# Mutating an antibody Fv against an ImmA/IrrE family metallo-endopeptidase

A surface that mixes arginines, carboxylates and hydrophobic side chains poses a problem of placement: a binder must cover the nonpolar parts while finding partners for the charges it buries. Here that surface was a largely helical site on an ImmA/IrrE family metallo-endopeptidase from Microbacteriaceae, possibly a single domain of the protein.

Target sequence: MLELLRLASERGVTVHACHLPGDMLGCYEPGAERIWFDLRLTPHERRSVIAHELGHHHYGHRESTPRNERLANRYAARLLIDPEEYAQAERLYSEAEAIADELRVTVKIIESYRTLCLGPESMLRSA

Starting Fv: VH: EVQLVESGGGVVQPGRSLRLSCAASEFTFSDYYMHWVRQAPGKGLEWVALISYSGGIKYYADSVKGRFTISRDNSKNTLYLQMNSLRAEDTAVYYCARDYFFGSPRPDDGLVWGQGTTVTVSS VL: EIVMTQSPAFMSATPGDKVNISCKASQDLIGAINWYQQKPGEAAIFIIQEGLPRSPGISPRFSGSGYGTDFTLTINNIESEDAAYYFCLQAYYWLITFGGGTKVEIK

Here is the predicted structure of the unmutated complex.
Amino acid sequence: MLELLRLASERGVTVHACHLPGDMLGCYEPGAERIWFDLRLTPHERRSVIAHELGHHHYGHRESTPRNERLANRYAARLLIDPEEYAQAERLYSEAEAIADELRVTVKIIESYRTLCLGPESMLRSA
Amino acid sequence: EVQLVESGGGVVQPGRSLRLSCAASEFTFSDYYMHWVRQAPGKGLEWVALISYSGGIKYYADSVKGRFTISRDNSKNTLYLQMNSLRAEDTAVYYCARDYFFGSPRPDDGLVWGQGTTVTVSS
Amino acid sequence: EIVMTQSPAFMSATPGDKVNISCKASQDLIGAINWYQQKPGEAAIFIIQEGLPRSPGISPRFSGSGYGTDFTLTINNIESEDAAYYFCLQAYYWLITFGGGTKVEIK
């Protein structure tokens, strides 16, 4: 958590907590360079949301298209998932939920890693 | 400045072996994933192998699987490619390339390349 | 496997021209594609990734565009120092693949 806040600060991005409307977990405010996350988030959710919004900053996104969301999800997965720790966890568990608990991220981050970083071939499963 | 210097290339007969080395300096070698990439004369680039920062994960192109072995010695800042059962089609310039490290804020900054070492496999 | 098809293989340009290099992927990448410049006898250098601000030191004359399977590197107001081989690269998955390259010459 502190490491993500340091990264944001180095990039000129401020991070704020508030009650977001509806089921919104976080958002990125382009131009103002601000990240907002919902006060109700767990620590794993907070890390995952902040990493996702940093992805929007990284790519300079100004709107939430399906493509832009996938790019931000991939960015977050690459930022939060150590590939060697993932490979270790995958030897113990097959379910994304169990791996997410082990690696202290959300299931969404594990799913993003599998589909957006590993791809259709299981390239990192050979050891 | 980041430096990658390949060595160990040469002219060999088919069926023989060579070991390539890539000496790394001016960065923390043990933090980075590393690749071998080759370019046959007059052809495009072809990915050959990757190795994780600890060496715990290795992956190979189908064209070299079973014949080539990637390895690293983080205490010597050196990447290796052991090439066995060499074939004429393995003739190429071989490059080592540095990929990203875990937790990098710029995972898409691209590869950093060496100058290459030439391998010629001919009768 | 993702196949990257790059065109043209060769082009000749005059200083001041606008040049486009095409790269097509065999399947939808959804993500960024990388462009590299390689001058004879030198290591390849990263130019630009589609969808990102240019790296410091890269001329604003270079830009990347494209979606899904079709990507373009554009060089505006081409200069004599831009003569090089240009490659596209997909690094979306760990198994990276390359386009065949485009040799650009300046008259």
């Amino acid at each position: 958590m502190l490491e993500l806040l340091r990264l944001a600060s180095e990039r000129g991005v401020t991070v704020h907590a508030c009650h977001l409307p509806g089921d919104m977990l976080g958002c990125y405010e382009p131009g103002a360079e601000r990240i907002w996350f919902d006060l109700r988030l767990t620590p794993h959710e907070r890390r995952s949301v902040i990493a996702h919004e940093l992805g929007h900053h990284h790519y300079g996104h100004r709107e939430s298209t399906p493509r832009n969301e996938r790019l931000a999800n991939r960015y977050a997965a690459r930022l939060l998932i150590d590939p060697e720790e993932y490979a270790q966890a995958e030897r113990l568990y097959s379910e994304a939920e169990a791996i997410a608990d082990e690696l202290r991220v959300t299931v969404k981050i594990i799913e993003s890693y599998r589909t957006l970083c590993l791809g259709p071939e299981s390239m990192l499963r050979s050891a | 400045e980041v430096q990658l210097v390949e060595s160990g290339g040469g002219v060999v007969q088919p069926g023989r072996s060579l070991r390539l080395s890539c000496a790394a300096s001016e960065f923390t070698f043990s933090d980075y994933y590393m690749h071998w990439v080759r370019q046959a004369p007059g052809k495009g680039l072809e990915w050959v192998a990757l190795i994780s920062y600890s060496g715990g994960i290795k992956y190979y192109a189908d064209s070299v699987k079973g014949r080539f072995t990637i390895s690293r010695d983080n205490s010597k800042n050196t990447l290796y490619l052991q090439m066995n059962s060499l074939r004429a089609e393995d003739t190429a310039v071989y490059y080592c390339a540095r990929d990203y490290f875990f937790g990098s804020p710029r995972p898409d900054d691209g590869l950093v390349w060496g100058q290459g070492t030439t391998v010629t496999v001919s009768s | 496997e993702i196949v990257m098809t790059q065109s043209p293989a060769f082009m000749s340009a005059t200083p001041g021209d606008k040049v486009n290099i095409s790269c097509k992927a065999s399947q939808d990448l959804i993500g960024a594609i990388n462009w590299y410049q390689q001058k004879p006898g030198e290591a390849a250098i990263f130019i630009i990734q589609e969808g990102l601000p240019r790296s410091p030191g890269i001329s604003p004359r270079f830009s990347g565009s494209g979606y899904g399977t079709d990507f373009t590197l554009t060089i505006n107001n081409i200069e004599s120092e831009d003569a090089a081989y240009y490659f596209c690269l997909q690094a979306y998955y760990w198994l990276i693949t390359f386009g065949g390259g485009t040799k650009v010459e300046i008259k």

All structures and binding outcomes were computational estimates, and none was measured. Numbering runs sequentially along each chain, with binder residues marked VH or VL. Each variant was compared with the baseline, the best design up to that point.

## VH Y100F + VL Y92I

VH Tyr100 lay against target Arg78. VL Tyr92 touched target Arg74 and Leu116, and its backbone hydrogen-bonded to Arg74. The variant was predicted to bind worse and was dropped. It gave no reliable pose, and the cost could not be divided between the lost hydroxyl and the lost ring.

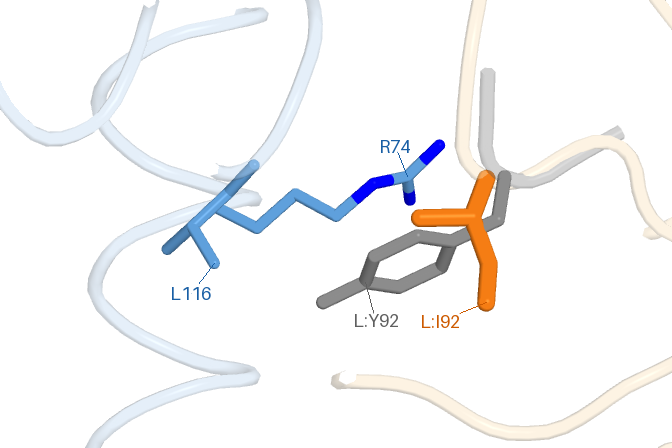
VL Y92I beside target Arg74 and Leu116, with the old side chain gray, the new one orange and the target's residues blue. Only one of the repeated predictions is pictured each time, with dashes for its possible hydrogen bonds; the text follows the consensus of the predictions, so the two can differ.

## VH S54T + VH Y100W

VH Ser54 hydrogen-bonded to target Glu84 through both backbone and side chain, while VH Tyr100 met target Arg78. The pair was a predicted loss for binding. Its pose was uncertain, although both mutations added bulk and either might have crowded the interface.

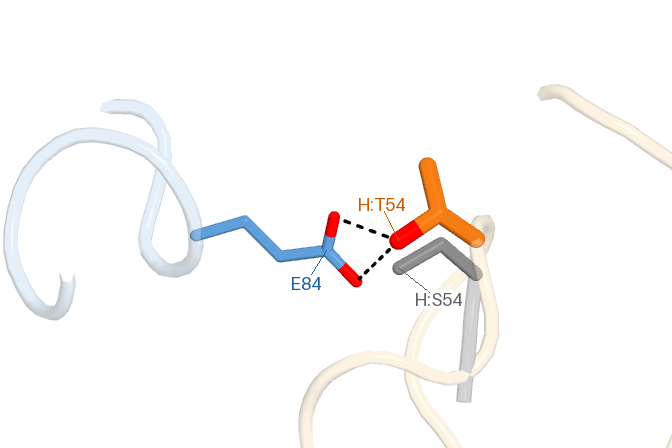
VH S54T beside target Glu84.

## VL Y93P

VL Tyr93, in CDR-L3, rested on the target's Gly119–Pro120 loop. The computed verdict was an impaired binder. No dependable structure emerged, but proline would have removed the aromatic surface and constrained the backbone.

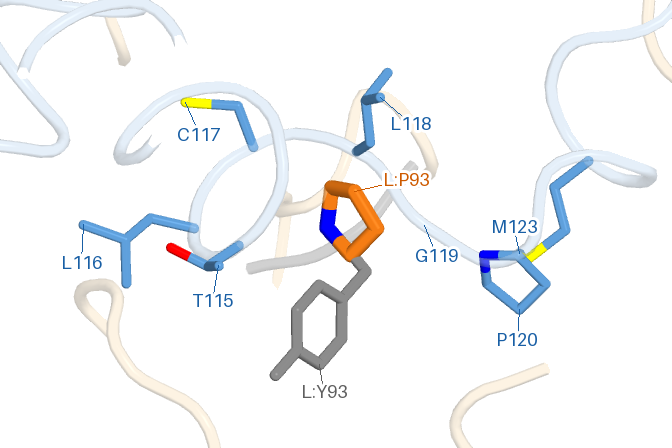
VL Y93P near target Thr115 to Pro120 and Met123.

## VH S52D + VL Y93K

VH Ser52 hydrogen-bonded to target Glu84, and VL Tyr93 covered target Gly119 and Pro120. With these mutations, the Fv became a far weaker binder in the prediction and could not be placed with confidence. Aspartate may have repelled Glu84, and lysine may have suited the nonpolar loop poorly, but their effects were not separated.

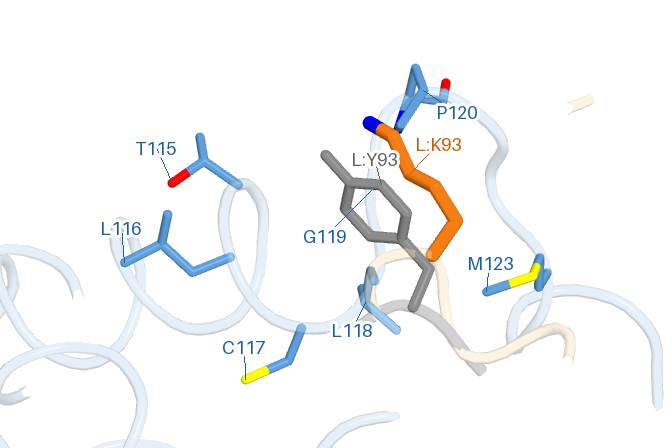
VL Y93K, overlaid on the earlier pose, near target Thr115 to Pro120 and Met123.

## VH G56N + VL Q49I

VH Gly56 only grazed target Glu84, and the framework residue VL Gln49 had no consistent target contact. The modelled interface was plausibly much less stable after these mutations. The pose was unresolved, and the sparse original contacts did not explain the result.

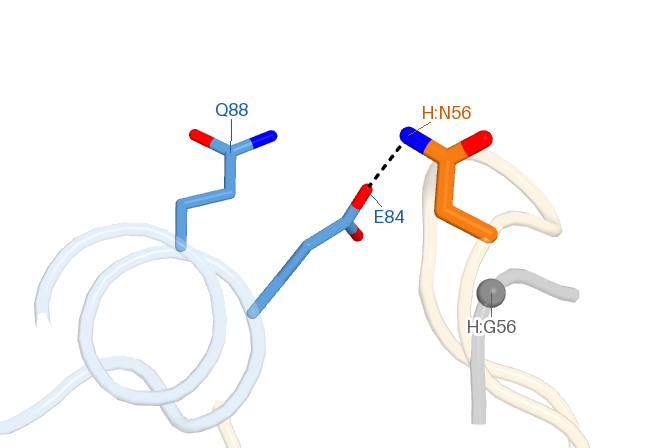
VH G56N near target Glu84 and Gln88.

## VL Y93H

Histidine offered a smaller, more polar ring in place of VL Tyr93, over target Gly119 and Pro120. This variant was dropped, with worse predicted binding and no trustworthy pose. Together with the proline result, it suggested that the loop preferred tyrosine's broad ring.

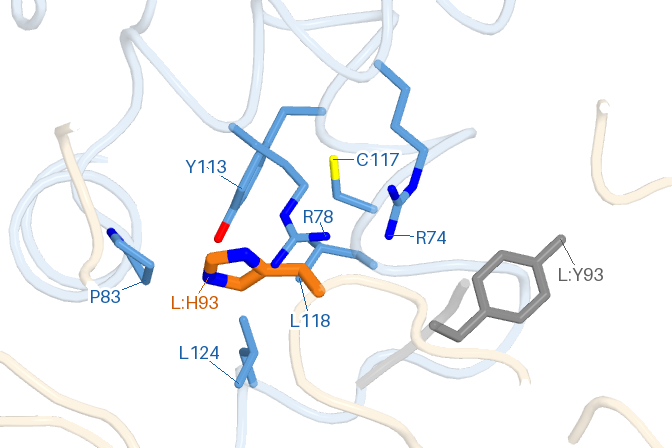
VL Y93H, overlaid on the earlier pose, with target residues including Tyr113, Cys117 and Leu118.

## VH Y33F + VL W94I

VH Tyr33 touched target Pro83, as did VL Trp94, which also reached target Leu118 and Met123. The pair was a predicted gain for binding and became the baseline. VH Phe33 still met Pro83. VL Ile94 kept the Leu118 contact and formed a backbone-to-backbone hydrogen bond with target Cys117. The smaller side chain may have let the main chains approach, although neither mutation was tested alone.

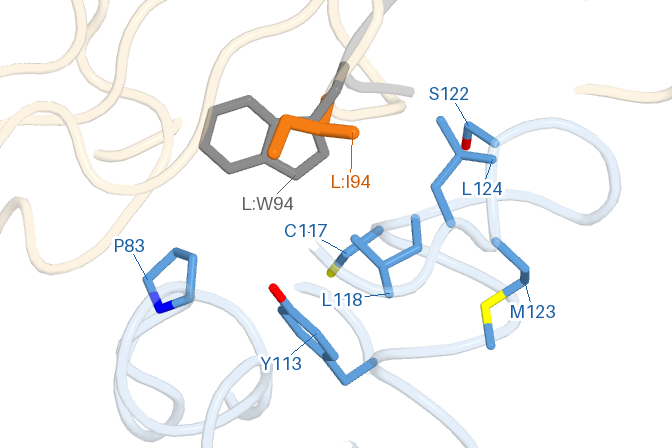
VL W94I among target residues including Pro83, Cys117, Leu118 and Met123.

## VH G56S

In the new baseline, VH Gly56 hydrogen-bonded to target Glu84 through its backbone. The computed verdict on serine was an improved binder, and the mutation was carried forward. VH Ser56 bonded to Glu84 through its side chain, while VH Phe102 lost contact with target Pro83. A small hydroxyl donor probably fitted well among the CDR-H2 serines already around this carboxylate.

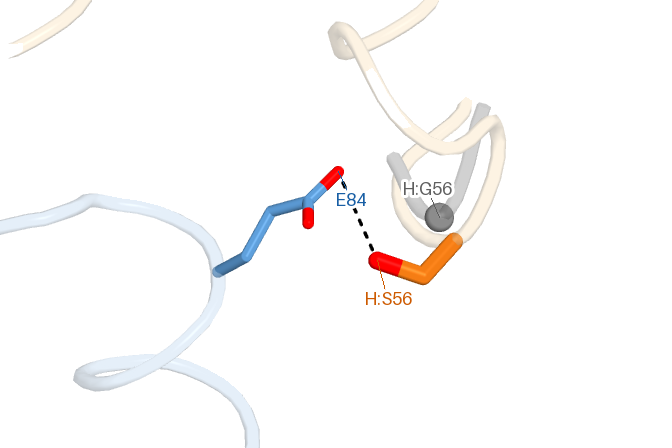
VH G56S beside target Glu84.

## VL Y92R

VL Tyr92 lay against target Arg74 and Leu116, with its backbone bonded to Arg74. Once arginine was introduced, the Fv was expected to bind far more weakly. No credible pose was found. Repulsion from Arg74 was a possible cause, as was loss of the aromatic ring, which the earlier isoleucine had also removed.

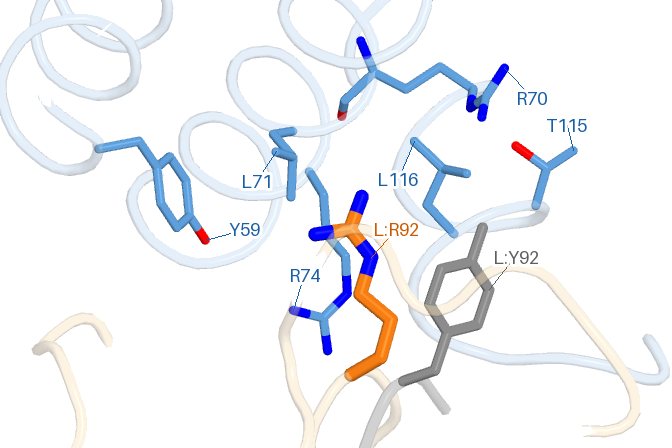
VL Y92R, overlaid on the earlier pose, near target residues including Arg70, Arg74 and Leu116.

## VH Y59H

VH Tyr59 contacted target Met123 and Leu124. After mutation, the modelled interface was plausibly as stable as before, and the baseline was retained. VH His59 touched only Met123, while VH Asp108 gained a salt bridge to target Arg74. Either these changes offset each other or neither mattered much.

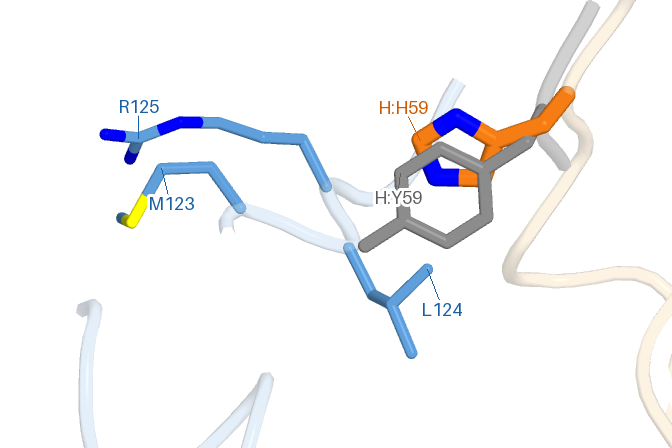
VH Y59H near target Met123, Leu124 and Arg125.

## VH Y53E + VH R106D

VH Tyr53 hydrogen-bonded to target Asp82 and lay against both Asp82 and Glu84. VH Arg106 brushed target Arg11. The variant was predicted to bind worse and was set aside. VH Asp106 formed a salt bridge with Arg11, and VH Asp108 gained one with target Arg74, but VL Asp28 lost its bridge to target Arg70. VH Glu53 made a backbone hydrogen bond to Glu84, yet gave up the Asp82 bond and placed negative charge near both carboxylates, which probably outweighed the gains.

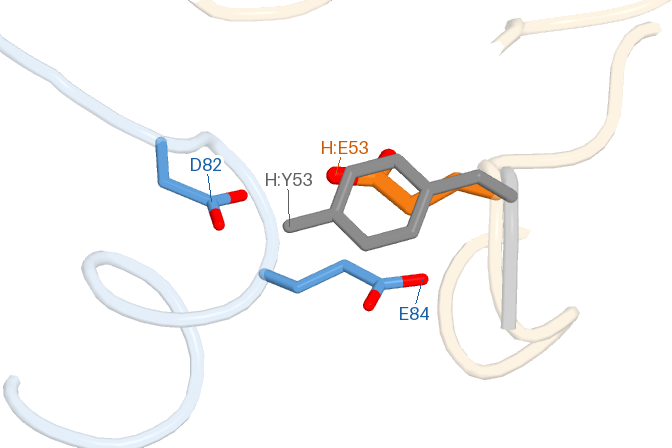
VH Y53E beside target Asp82 and Glu84.

## VH S56H

Histidine replaced VH Ser56, whose hydroxyl bonded to target Glu84. The mutation was a predicted loss for binding. VH His56 touched Glu84 without hydrogen-bonding to it, suggesting that this position needed a donor short enough to line up with the carboxylate.

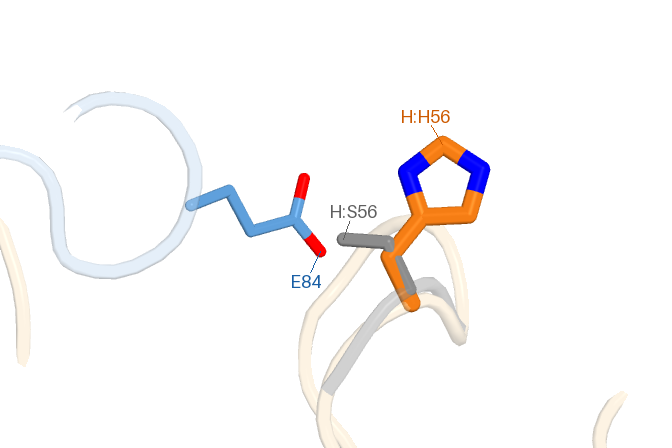
VH S56H beside target Glu84.

## VH Y53F

This mutation removed only the hydroxyl of VH Tyr53, the hydrogen-bond partner of target Asp82. The computed verdict was a severely impaired binder. VH Phe53 lay against target Pro83 and Glu84, with a backbone bond to the latter. VH Phe102 regained Pro83 and VL Ile30 reached target Leu116, but VL Ala91 lost its backbone bond to target Arg74. Both replacements at VH position 53 had forfeited the Asp82 bond, which pointed to the hydroxyl as an anchor.

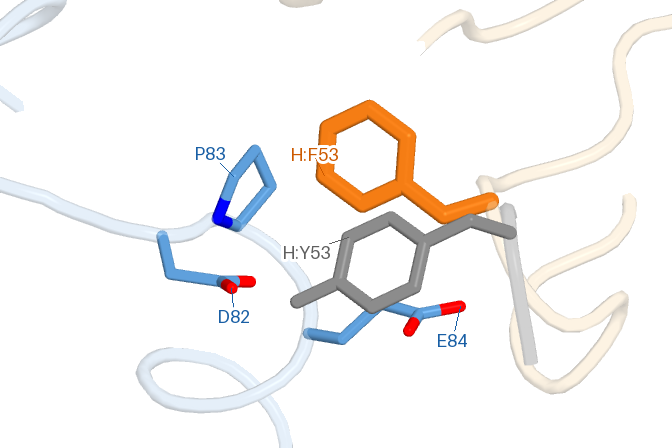
VH Y53F near target Asp82, Pro83 and Glu84.

## VH S104R

VH Ser104, in CDR-H3, made only glancing contact with target Leu79. With arginine there, the Fv became a tighter binder in the prediction, and the mutation was kept. VH Arg104 itself scarcely reached target Arg78 and Asp82. However, VH Phe101 now met target Cys117, VH Phe102 lay against Arg78, and the VH Gly103 backbone hydrogen-bonded to Arg78. The benefit therefore seemed indirect, arising from a repositioned loop.

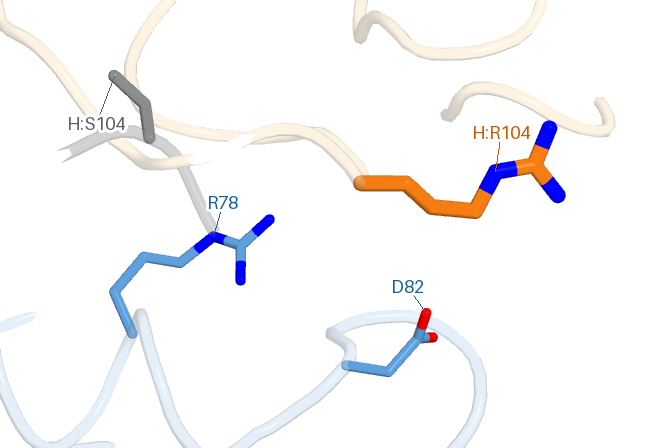
VH S104R near target Arg78 and Asp82, with the old binder overlaid on the new pose.

## The resulting design and the target's preferences

The best design combined VH Y33F + VH G56S + VH S104R + VL W94I. Its predicted binding was far better than that of the starting Fv, although its modelled interface was only moderately certain.

Final Fv: VH: EVQLVESGGGVVQPGRSLRLSCAASEFTFSDYFMHWVRQAPGKGLEWVALISYSGSIKYYADSVKGRFTISRDNSKNTLYLQMNSLRAEDTAVYYCARDYFFGRPRPDDGLVWGQGTTVTVSS VL: EIVMTQSPAFMSATPGDKVNISCKASQDLIGAINWYQQKPGEAAIFIIQEGLPRSPGISPRFSGSGYGTDFTLTINNIESEDAAYYFCLQAYYILITFGGGTKVEIK

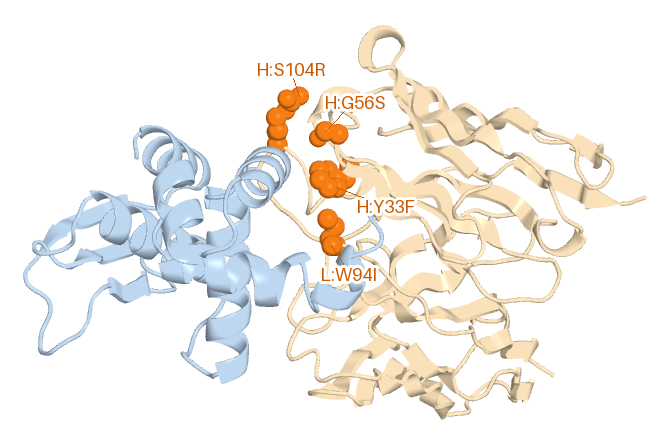
The final complex, with the target pale blue, the binder pale orange and the mutated side chains as orange spheres.

At the target's acidic patch, the predictions favored neutral hydroxyl donors: VH Tyr53 for Asp82, and VH Ser52, Ser54 and Ser56 for Glu84. Around the target's arginines, they favored aromatic rings and backbone hydrogen bonds, with VL Ala91 and Tyr92 at Arg74 and VH Phe101, Phe102 and Gly103 at Arg78. VL Glu50 supplied a salt bridge to target Arg67.

On the nonpolar surface, the preferred arrangement placed VL Tyr93 and Ile94 along target Leu116 to Gly119 and VH Phe33 on target Pro83. VH position 59 tolerated either tyrosine or histidine.

The predictions argued against removing the VH Tyr53 hydroxyl, replacing VL Tyr92 or Tyr93, or putting a bulky residue at VH position 56. Variants that added a like charge beside the target's carboxylates or Arg74 also fared poorly, in one case despite new salt bridges elsewhere.